Biochemist: The target is Ferredoxin-1, with this sequence: MKVIINGKEFDIPKGVRFGELSHEIEKAGIEFGCTDGQCGVCVARVIKGMECLNEPSEEEEETLWRVGAVDEDQRLTCQLVIEKEDCDEIVIESED

The starting antibody Fv is: VH: EVQLVESGGGVVQPGGSLRLSCAASGFTFSTAPMSWIRQAPGKGLEWVSGIDRGNRFIYYRDSVKGRFTISRDNSRKTLYLQMNSLRAEDTAVYYCARYTVMPDGVVVLEYWGQGTTVTVSS VL: DIVMTQTPLSLPVTPGEPASISCRSNQDLSDIDDKKHLEWYLQKPGQSPRLLIYKVSNRFSGVPDRFSGSGAGTDFTLRISRVEAEDVGVYYCMQGGRFPHTFGQGTKVDIK

A model of the two together, with the target as the first chain:
């Protein structure tokens, strides 16, 4: 599925956790400290396509709350998984 | 000015139910995470439950999980706590509180209501 | 759950003298992250709690500079350099790094 991260296009399969692709996604400008959702470094905004992504786990939400990333469009990039492919695209942008 | 006003407290028998309300004003309610904190008579503060801005992510302390339900109605600017299967140990003043994101990235309980009293006695 | 333990639980003070309150966690709070999720709250008689200190040592807006926080790891301290009569009440530490957020038992500060 088409995923645009900081303006760079990726083709990411359904069911693949974005943290497993951290080396590729870092090239688009998302920092990863850990990939297990504990550190909160990979916070980003889902501009488009949230309905095609997994719901945040309680662990992800706890980390988001802990780091002050409490806006509805904020997610840990490393925890994202595509669960539906009926979106045109997913658009993700790093925090300013 | 930010204001939080709790209501719905009262006296109820064990096994009974109550619904607490917290009316909010003076801020954009839909953007703030909220919590219920309680204080038993003569005891300390106890965090009970929290809810995000979107009514999507909800946490409970273990002793109330399955019995209490936190919710929010952003259009009415109101936080709720539905309390079922009440026990004597749930007797407390219940505070509504609003989280605030500080500039340095931590989230704190900045605003508290005056509390509403729940008494569970036979 | 992270357990916060305060000592002393009761602290009679003479106005003008310093006071210190200890808060210990059963888990190292730095293991959560580097944000220092340790706060102090004051509940004055008949009032709701109010925030005094966040991030271990940061005074919240409007809090007098006689209040200071310090500590790391599992051990944290609130210090009042010169206690005033208006400082009476119950002081709580709280960790906000892991759910459930947890408070210490409270320290009741009273005038002798």
């Amino acid at each position: 599925m088409k995923v645009i991260i900081n303006g760079k296009e990726f083709d990411i399969p359904k069911g693949v956790r974005f943290g497993e692709l951290s080396h590729e996604i870092e090239k688009a400008g998302i920092e990863f400290g850990c990939t297990d959702g504990q550190c909160g470094v990979c916070v980003a905004r889902v501009i488009k396509g949230m309905e095609c992504l997994n719901e945040p786990s309680e662990e992800e939400e706890e980390t988001l709350w802990r780091v002050g990333a409490v806006d509805e469009d904020q997610r840990l990039t490393c925890q994202l998984v595509i669960e539906k492919e009926d979106c045109d695209e997913i658009v993700i942008e790093s925090e300013d | 000015e930010v204001q939080l006003v709790e209501s719905g407290g009262g006296v109820v028998q064990p096994g009974g139910s109550l619904r607490l309300s917290c009316a909010a004003s003076g801020f954009t309610f839909s953007t703030a995470p909220m919590s219920w904190i309680r204080q038993a008579p003569g005891k300390g503060l106890e965090w009970v439950s929290g809810i995000d801005r979107g009514n999507r992510f909800i946490y409970y302390r273990d002793s109330v999980k399955g019995r209490f339900t936190i919710s929010r109605d952003n259009s009415r600017k109101t936080l709720y706590l539905q309390m079922n299967s009440l026990r004597a140990e749930d007797t407390a003043v219940y505070y509504c509180a609003r989280y605030t994101v500080m500039p340095d990235g931590v989230v704190v309980l900045e605003y508290w209501g005056q509390g509403t009293t729940v008494t569970v006695s036979s | 759950d992270i357990v916060m333990t305060q000592t002393p639980l009761s602290l009679p003070v003479t106005p003008g003298e310093p006071a210190s309150i200890s808060c210990r966690s059963n888990q190292d709070l730095s293991d959560i992250d580097d944000k220092k999720h340790l706060e102090w709250y004051l509940q004055k008689p008949g009032q709701s709690p109010r925030l005094l200190i966040y991030k271990v040592s940061n005074r919240f807006s409007g809090v007098p500079d006689r209040f200071s926080g310090s500590g790391a790891g599992t051990d944290f301290t609130l210090r009042i350099s010169r206690v005033e009569a208006e400082d009476v009440g119950v002081y709580y530490c709280m960790q906000g790094g892991r759910f459930p957020h947890t408070f210490g038992q409270g320290t009741k500060v009273d005038i002798k």

Structural biologist: Every structure and effect on binding here is a computed prediction, presumably a reasonable guess, but not a measurement.

Biochemist: Numbering each chain sequentially, the first trial makes VH I51S, G54D and Y59H, plus VL H37F. Does that leave affinity intact?

Structural biologist: No, predicted affinity drops, so the starting design stays. The swaps lie in CDR-H2 and CDR-L1, but neither design can be placed reliably on the target, so contacts offer no explanation.

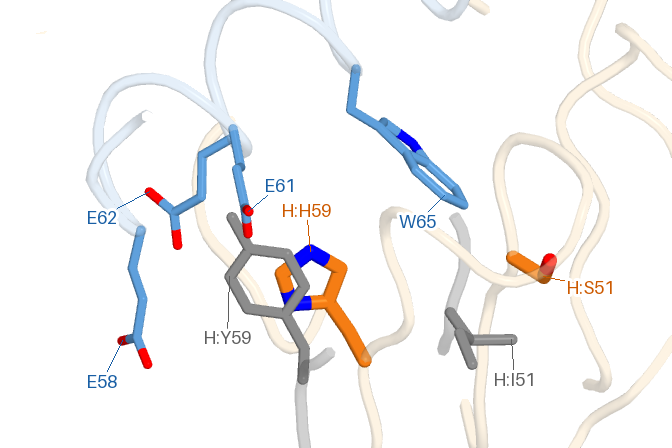
VH Y59H and I51S with target E58, E61, E62 and W65; in close-ups, old side chains are gray, new ones orange and target residues blue. Throughout, dashed lines are the polar contacts of just the one model drawn; the text follows the consensus of the predictions, so the two can differ.

Biochemist: Will VH D52M let the binder engage the target more strongly?

Structural biologist: Yes, far more strongly in the prediction, making this the best design so far. A credible pose emerges, with this CDR-H2 methionine against W65 on a target helix. A flexible, nonpolar side chain probably suits the tryptophan ring better than aspartate, whose charge is costly to bury.

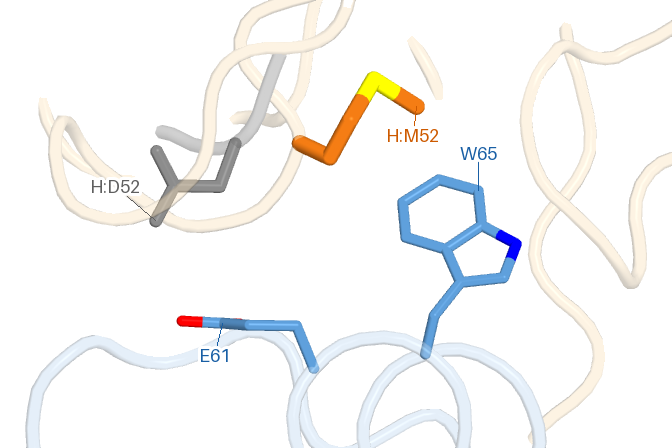
VH D52M with target E61 and W65.

Biochemist: Is VH P33H an improvement on that?

Structural biologist: No, a large predicted regression. The CDR-H1 proline nestles against target W65 and V70, and with histidine the pose becomes uncertain. The larger, more polar ring may not fit there.

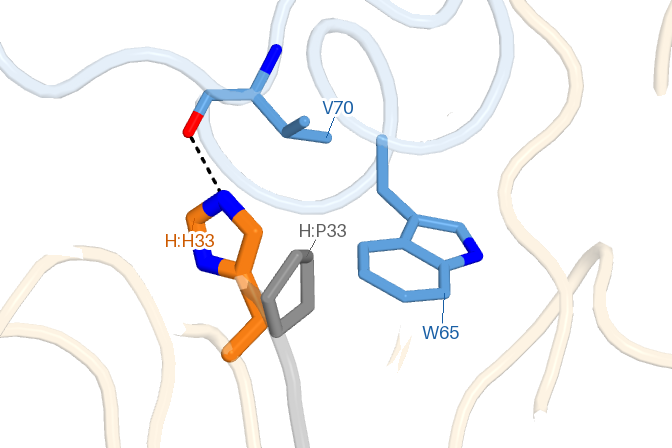
VH P33H with target W65 and V70.

Biochemist: Is the effect of VH T31L and R53G with VL I32V and R98E positive, negative or null?

Structural biologist: Negative, as modelled. In CDR-H2, VH R53 forms a salt bridge with target E61, lies against L64 and V70, and hydrogen-bonds to the backbone of D71, E72 and Q74. Glycine keeps only glancing contacts. Salt bridges from VL R98 to target E62 and from VH R56 to target E55 also disappear. Losing VH R53 is a plausible cause, but this trial doesn't isolate it.

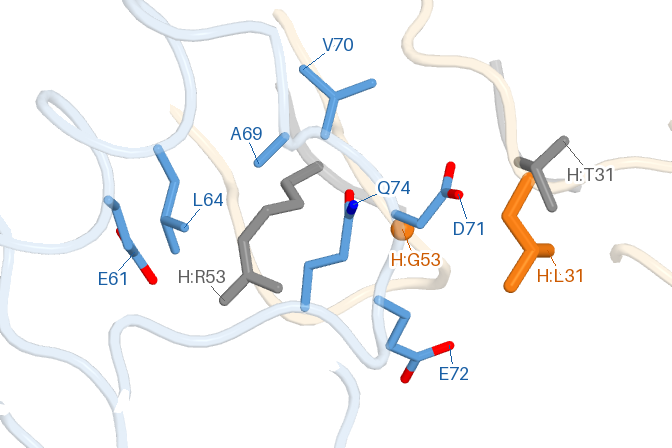
VH R53G and T31L with target E61, L64, V70, D71, E72 and Q74.

Biochemist: Would VH Y59G and V101T with VL H37S and R98N bind any differently from the best design so far?

Structural biologist: Yes, it is expected to bind more weakly. VL S37 loses histidine's contact with target R66, VH T101 only brushes target V70 where valine rests against it, and VH G59 gives up a faint touch on target E58. VL N98 gains a hydrogen bond to target R66, but the combined loss of packing may outweigh it.

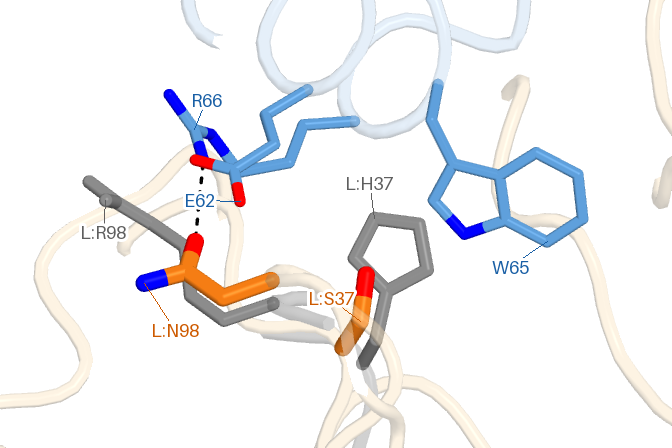
VL R98N and H37S with target E62, W65 and R66.

Biochemist: Tell me whether VL D33N gains or loses affinity.

Structural biologist: It gains predicted affinity and is carried forward. In CDR-L1, aspartate lies against target R66, whereas asparagine hydrogen-bonds to the backbone of target C39 in a loop. Its amide can donate a hydrogen bond, which may help seat the light chain: VL H37 and G97 gain hydrogen bonds to target R66, and VL H101 gains one to target W65.

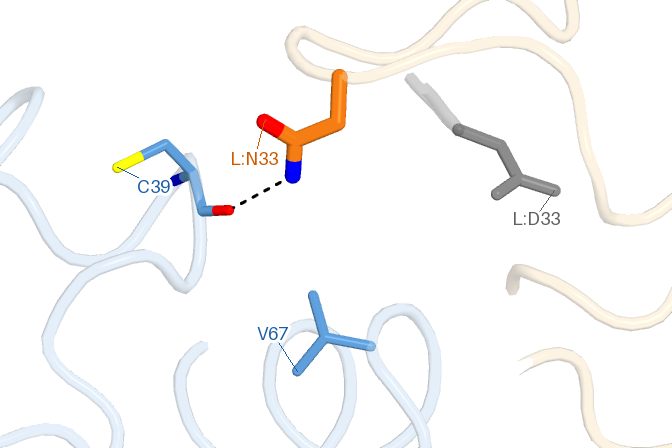
VL D33N with target C39 and V67, the old binder overlaid on the new pose.

Biochemist: Does VL R98H leave affinity intact?

Structural biologist: Yes, computed affinity is about the same, and the swap isn't kept. This CDR-L3 arginine sits near target R66, another positive charge. Histidine instead hydrogen-bonds to target E62, which looks favorable but brings no clear benefit.

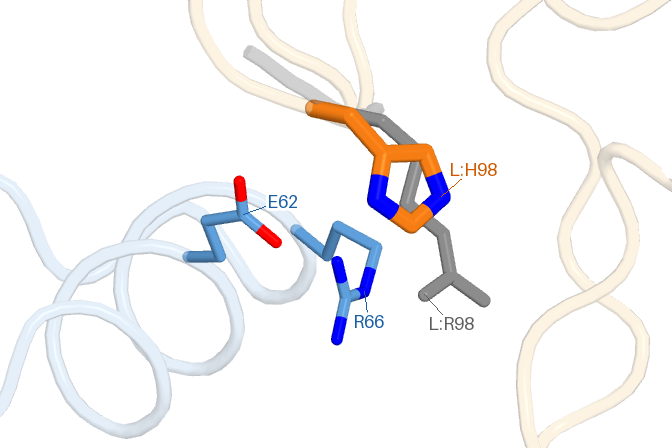
VL R98H with target E62 and R66.

Biochemist: Will VH G105N make the binder hold on more strongly?

Structural biologist: No, about as strongly by prediction, so glycine stays. Either residue at this CDR-H3 position makes a backbone-to-backbone hydrogen bond with target G68, which may be why adding the side chain matters little.

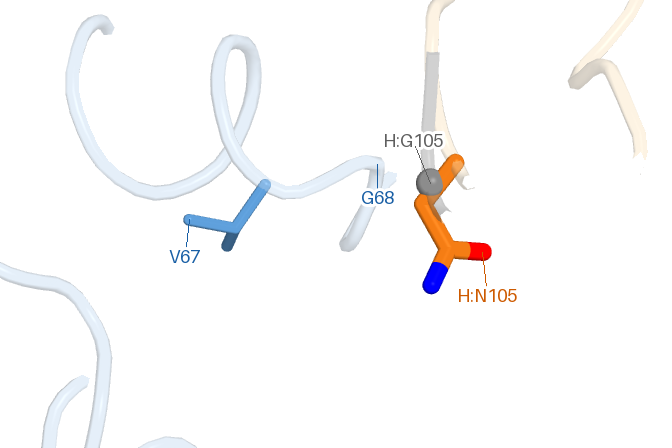
VH G105N with target V67 and G68.

Biochemist: Does combining VH G54P, N55D and Y99I with VL H101Y improve binding?

Structural biologist: No, modelled binding is far worse, with no dependable pose. Before the swaps, VH Y99 and VL H101 both press against target W65, while the backbones of VH G54 and N55 hydrogen-bond to target V70 and E72, respectively. Proline could distort CDR-H2, or the fit around target W65 could suffer; the effects can't be separated.

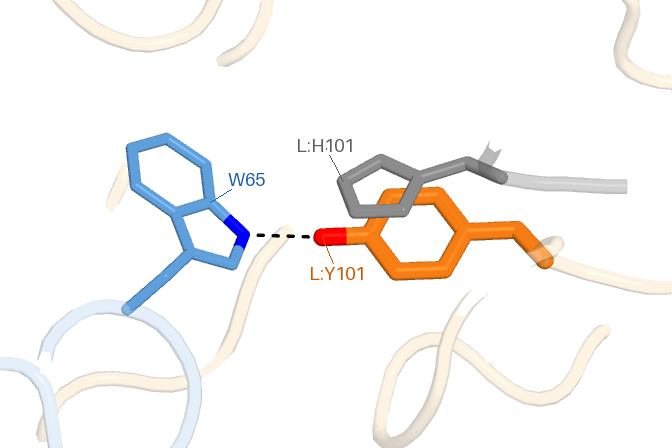
VL H101Y with target W65.

Biochemist: Is VH P33Q positive, negative or null for affinity?

Structural biologist: Strongly negative in the prediction. Glutamine still contacts target W65 and V70, even adding a hydrogen bond to the W65 backbone. However, VH R53 loses contacts with target L64 and E72, and VH R56 with target E72. Like histidine, glutamine is bigger and more polar than proline, and may unsettle the neighboring loop.

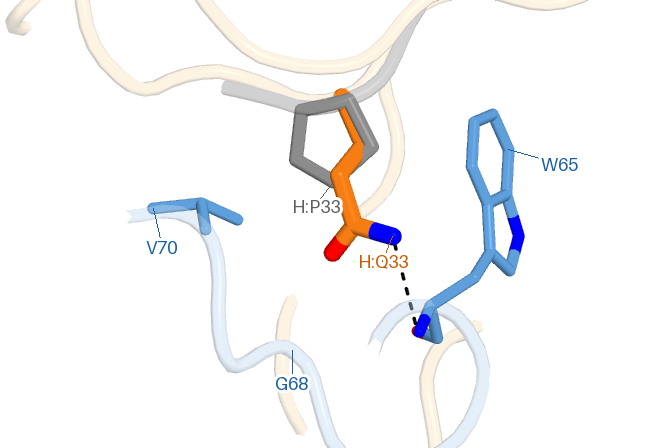
VH P33Q with target W65, G68 and V70, the old binder overlaid on the new pose.

Biochemist: Would VH M52N, V106A and L109M with VL N33D bind any differently?

Structural biologist: Yes, far more weakly, as computed. VH N52 only grazes target W65, and VL D33 trades the bond to target C39 for a salt bridge with target R66. VH R53 loses several contacts, its salt bridge with target E61 passing to VH R56. VH positions 106 and 109 make no lasting contact either way. Undoing both earlier gains probably hurts, though their shares are unknown.

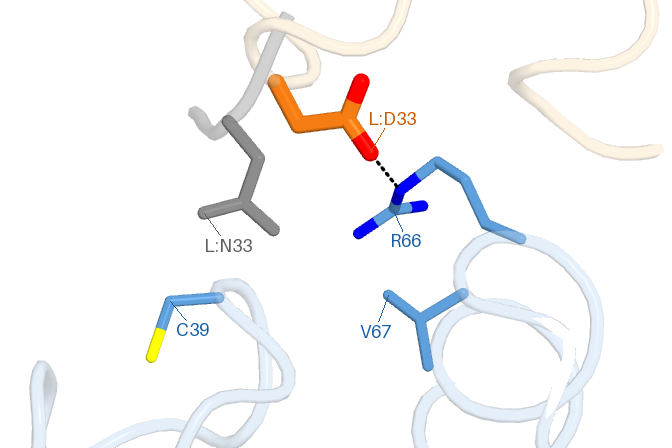
VL N33D with target C39, R66 and V67.

Biochemist: Does the variant with VH N55D and G105N plus VL D34G and R98H gain or lose affinity?

Structural biologist: It gains predicted affinity and becomes the best design so far. VL H98 hydrogen-bonds to target E62 and removes a like charge near target R66, while VL N33 adds packing against target C39. VH N105 keeps the backbone bond to target G68, VH D55 loses the one to target E72, and VL position 34 has no stable contact. VH G105N and VL R98H are each neutral alone, so the gain may come from the other swaps or the combination; the contacts don't settle it.

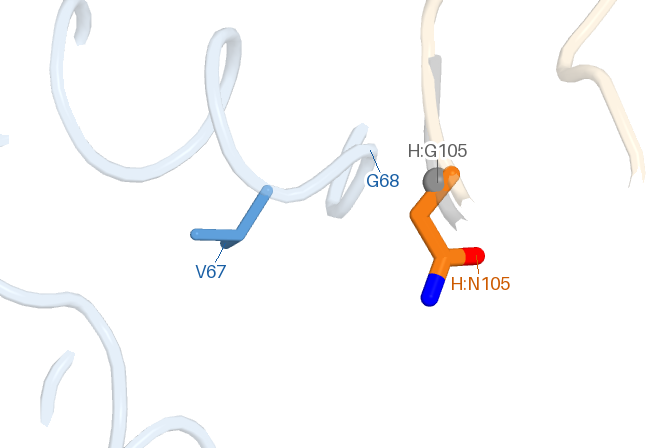
VH G105N with target V67 and G68.

Biochemist: Is affinity intact after VH L109M?

Structural biologist: Yes, it is predicted to be essentially unchanged, and leucine stays. Neither side chain at this CDR-H3 position consistently reaches the target, and both are nonpolar and similar in size.

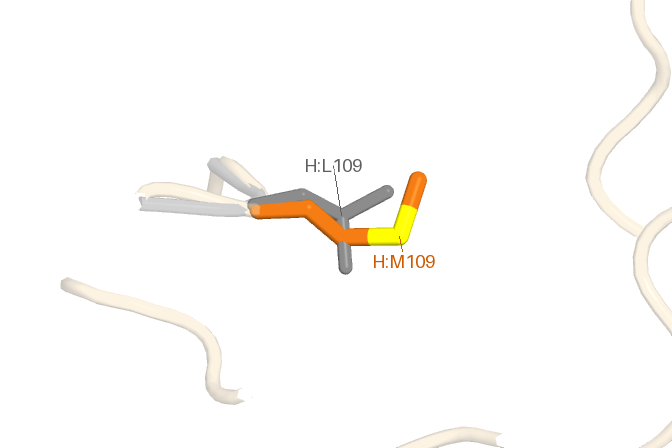
VH L109M, with no target residue near enough to draw.

Biochemist: Will VH V107F let the binder engage more strongly?

Structural biologist: No, less strongly, as modelled. This CDR-H3 valine rests on target W65, and phenylalanine reaches target G68 and V70 as well. But VH R53 loses its packing with target D71 and its bond to the E72 backbone, and VH Y59 comes off target E58. The extra bulk may nudge CDR-H2 away.

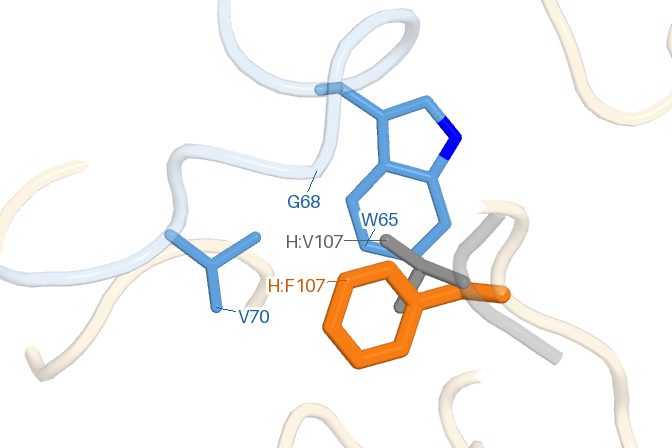
VH V107F with target W65, G68 and V70.

Biochemist: Do VH G54F, Y99I and N105L with VL F99Y represent an improvement?

Structural biologist: No, a large regression in predicted binding, leaving no trustworthy pose. Beforehand, VL F99 lies across target E61, E62 and W65, VH Y99 meets target W65, and VH G54 and N105 bond to the target backbone. Both trials that replace VH G54 and Y99 lose the pose, which casts suspicion on those positions without isolating either.

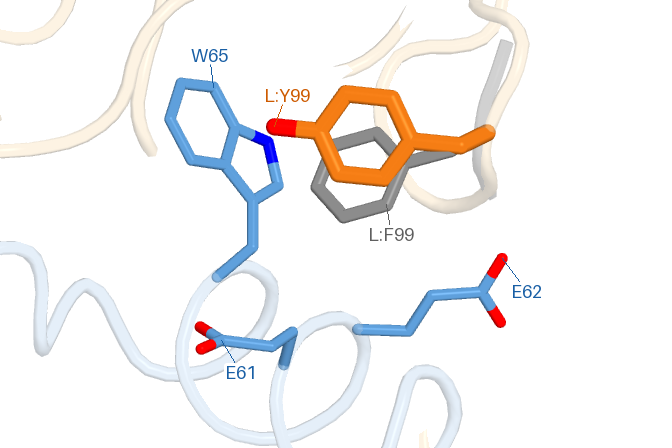
VL F99Y with target E61, E62 and W65, the variant overlaid on the earlier design's pose.

Biochemist: Which design is best overall?

Structural biologist: The one carrying VH D52M, N55D and G105N with VL D33N, D34G and R98H. It has a confidently modelled interface and is predicted to bind far better than the start. Its sequence is: VH: EVQLVESGGGVVQPGGSLRLSCAASGFTFSTAPMSWIRQAPGKGLEWVSGIMRGDRFIYYRDSVKGRFTISRDNSRKTLYLQMNSLRAEDTAVYYCARYTVMPDNVVVLEYWGQGTTVTVSS VL: DIVMTQTPLSLPVTPGEPASISCRSNQDLSDINGKKHLEWYLQKPGQSPRLLIYKVSNRFSGVPDRFSGSGAGTDFTLRISRVEAEDVGVYYCMQGGHFPHTFGQGTKVDIK

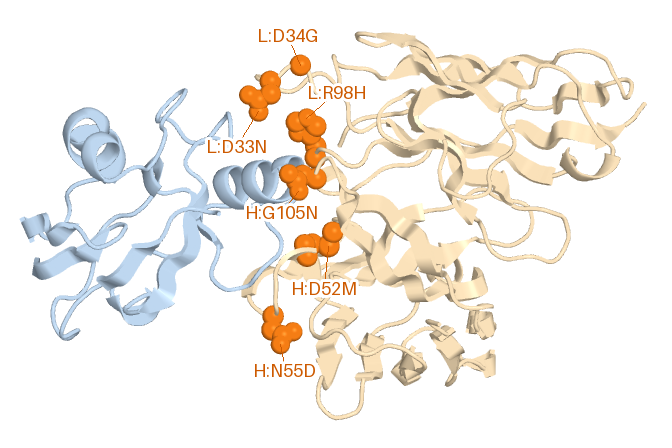
The final complex, with the target pale blue, the binder pale orange and side chains that differ from the start as orange spheres.

Biochemist: So what does this target want from a binder?

Structural biologist: The predictions favor a snug, largely nonpolar pocket around target W65: methionine at VH 52, compact proline at VH 33 and valine at VH 107, alongside the rings of VH Y99, VL F99 and VL H101.

Around that pocket, they favor hydrogen bonds to the target backbone, notably from a neutral amide at VL 33 to target C39. VH R53, which also pairs with target E61, VH G54 and VL H37 make such bonds too, though none is tested alone.

They argue against an acidic residue at VH 52 or VL 33, larger polar residues at VH 33 and a bulky ring at VH 107. An added local contact may not pay when CDR-H2 loses its hold elsewhere.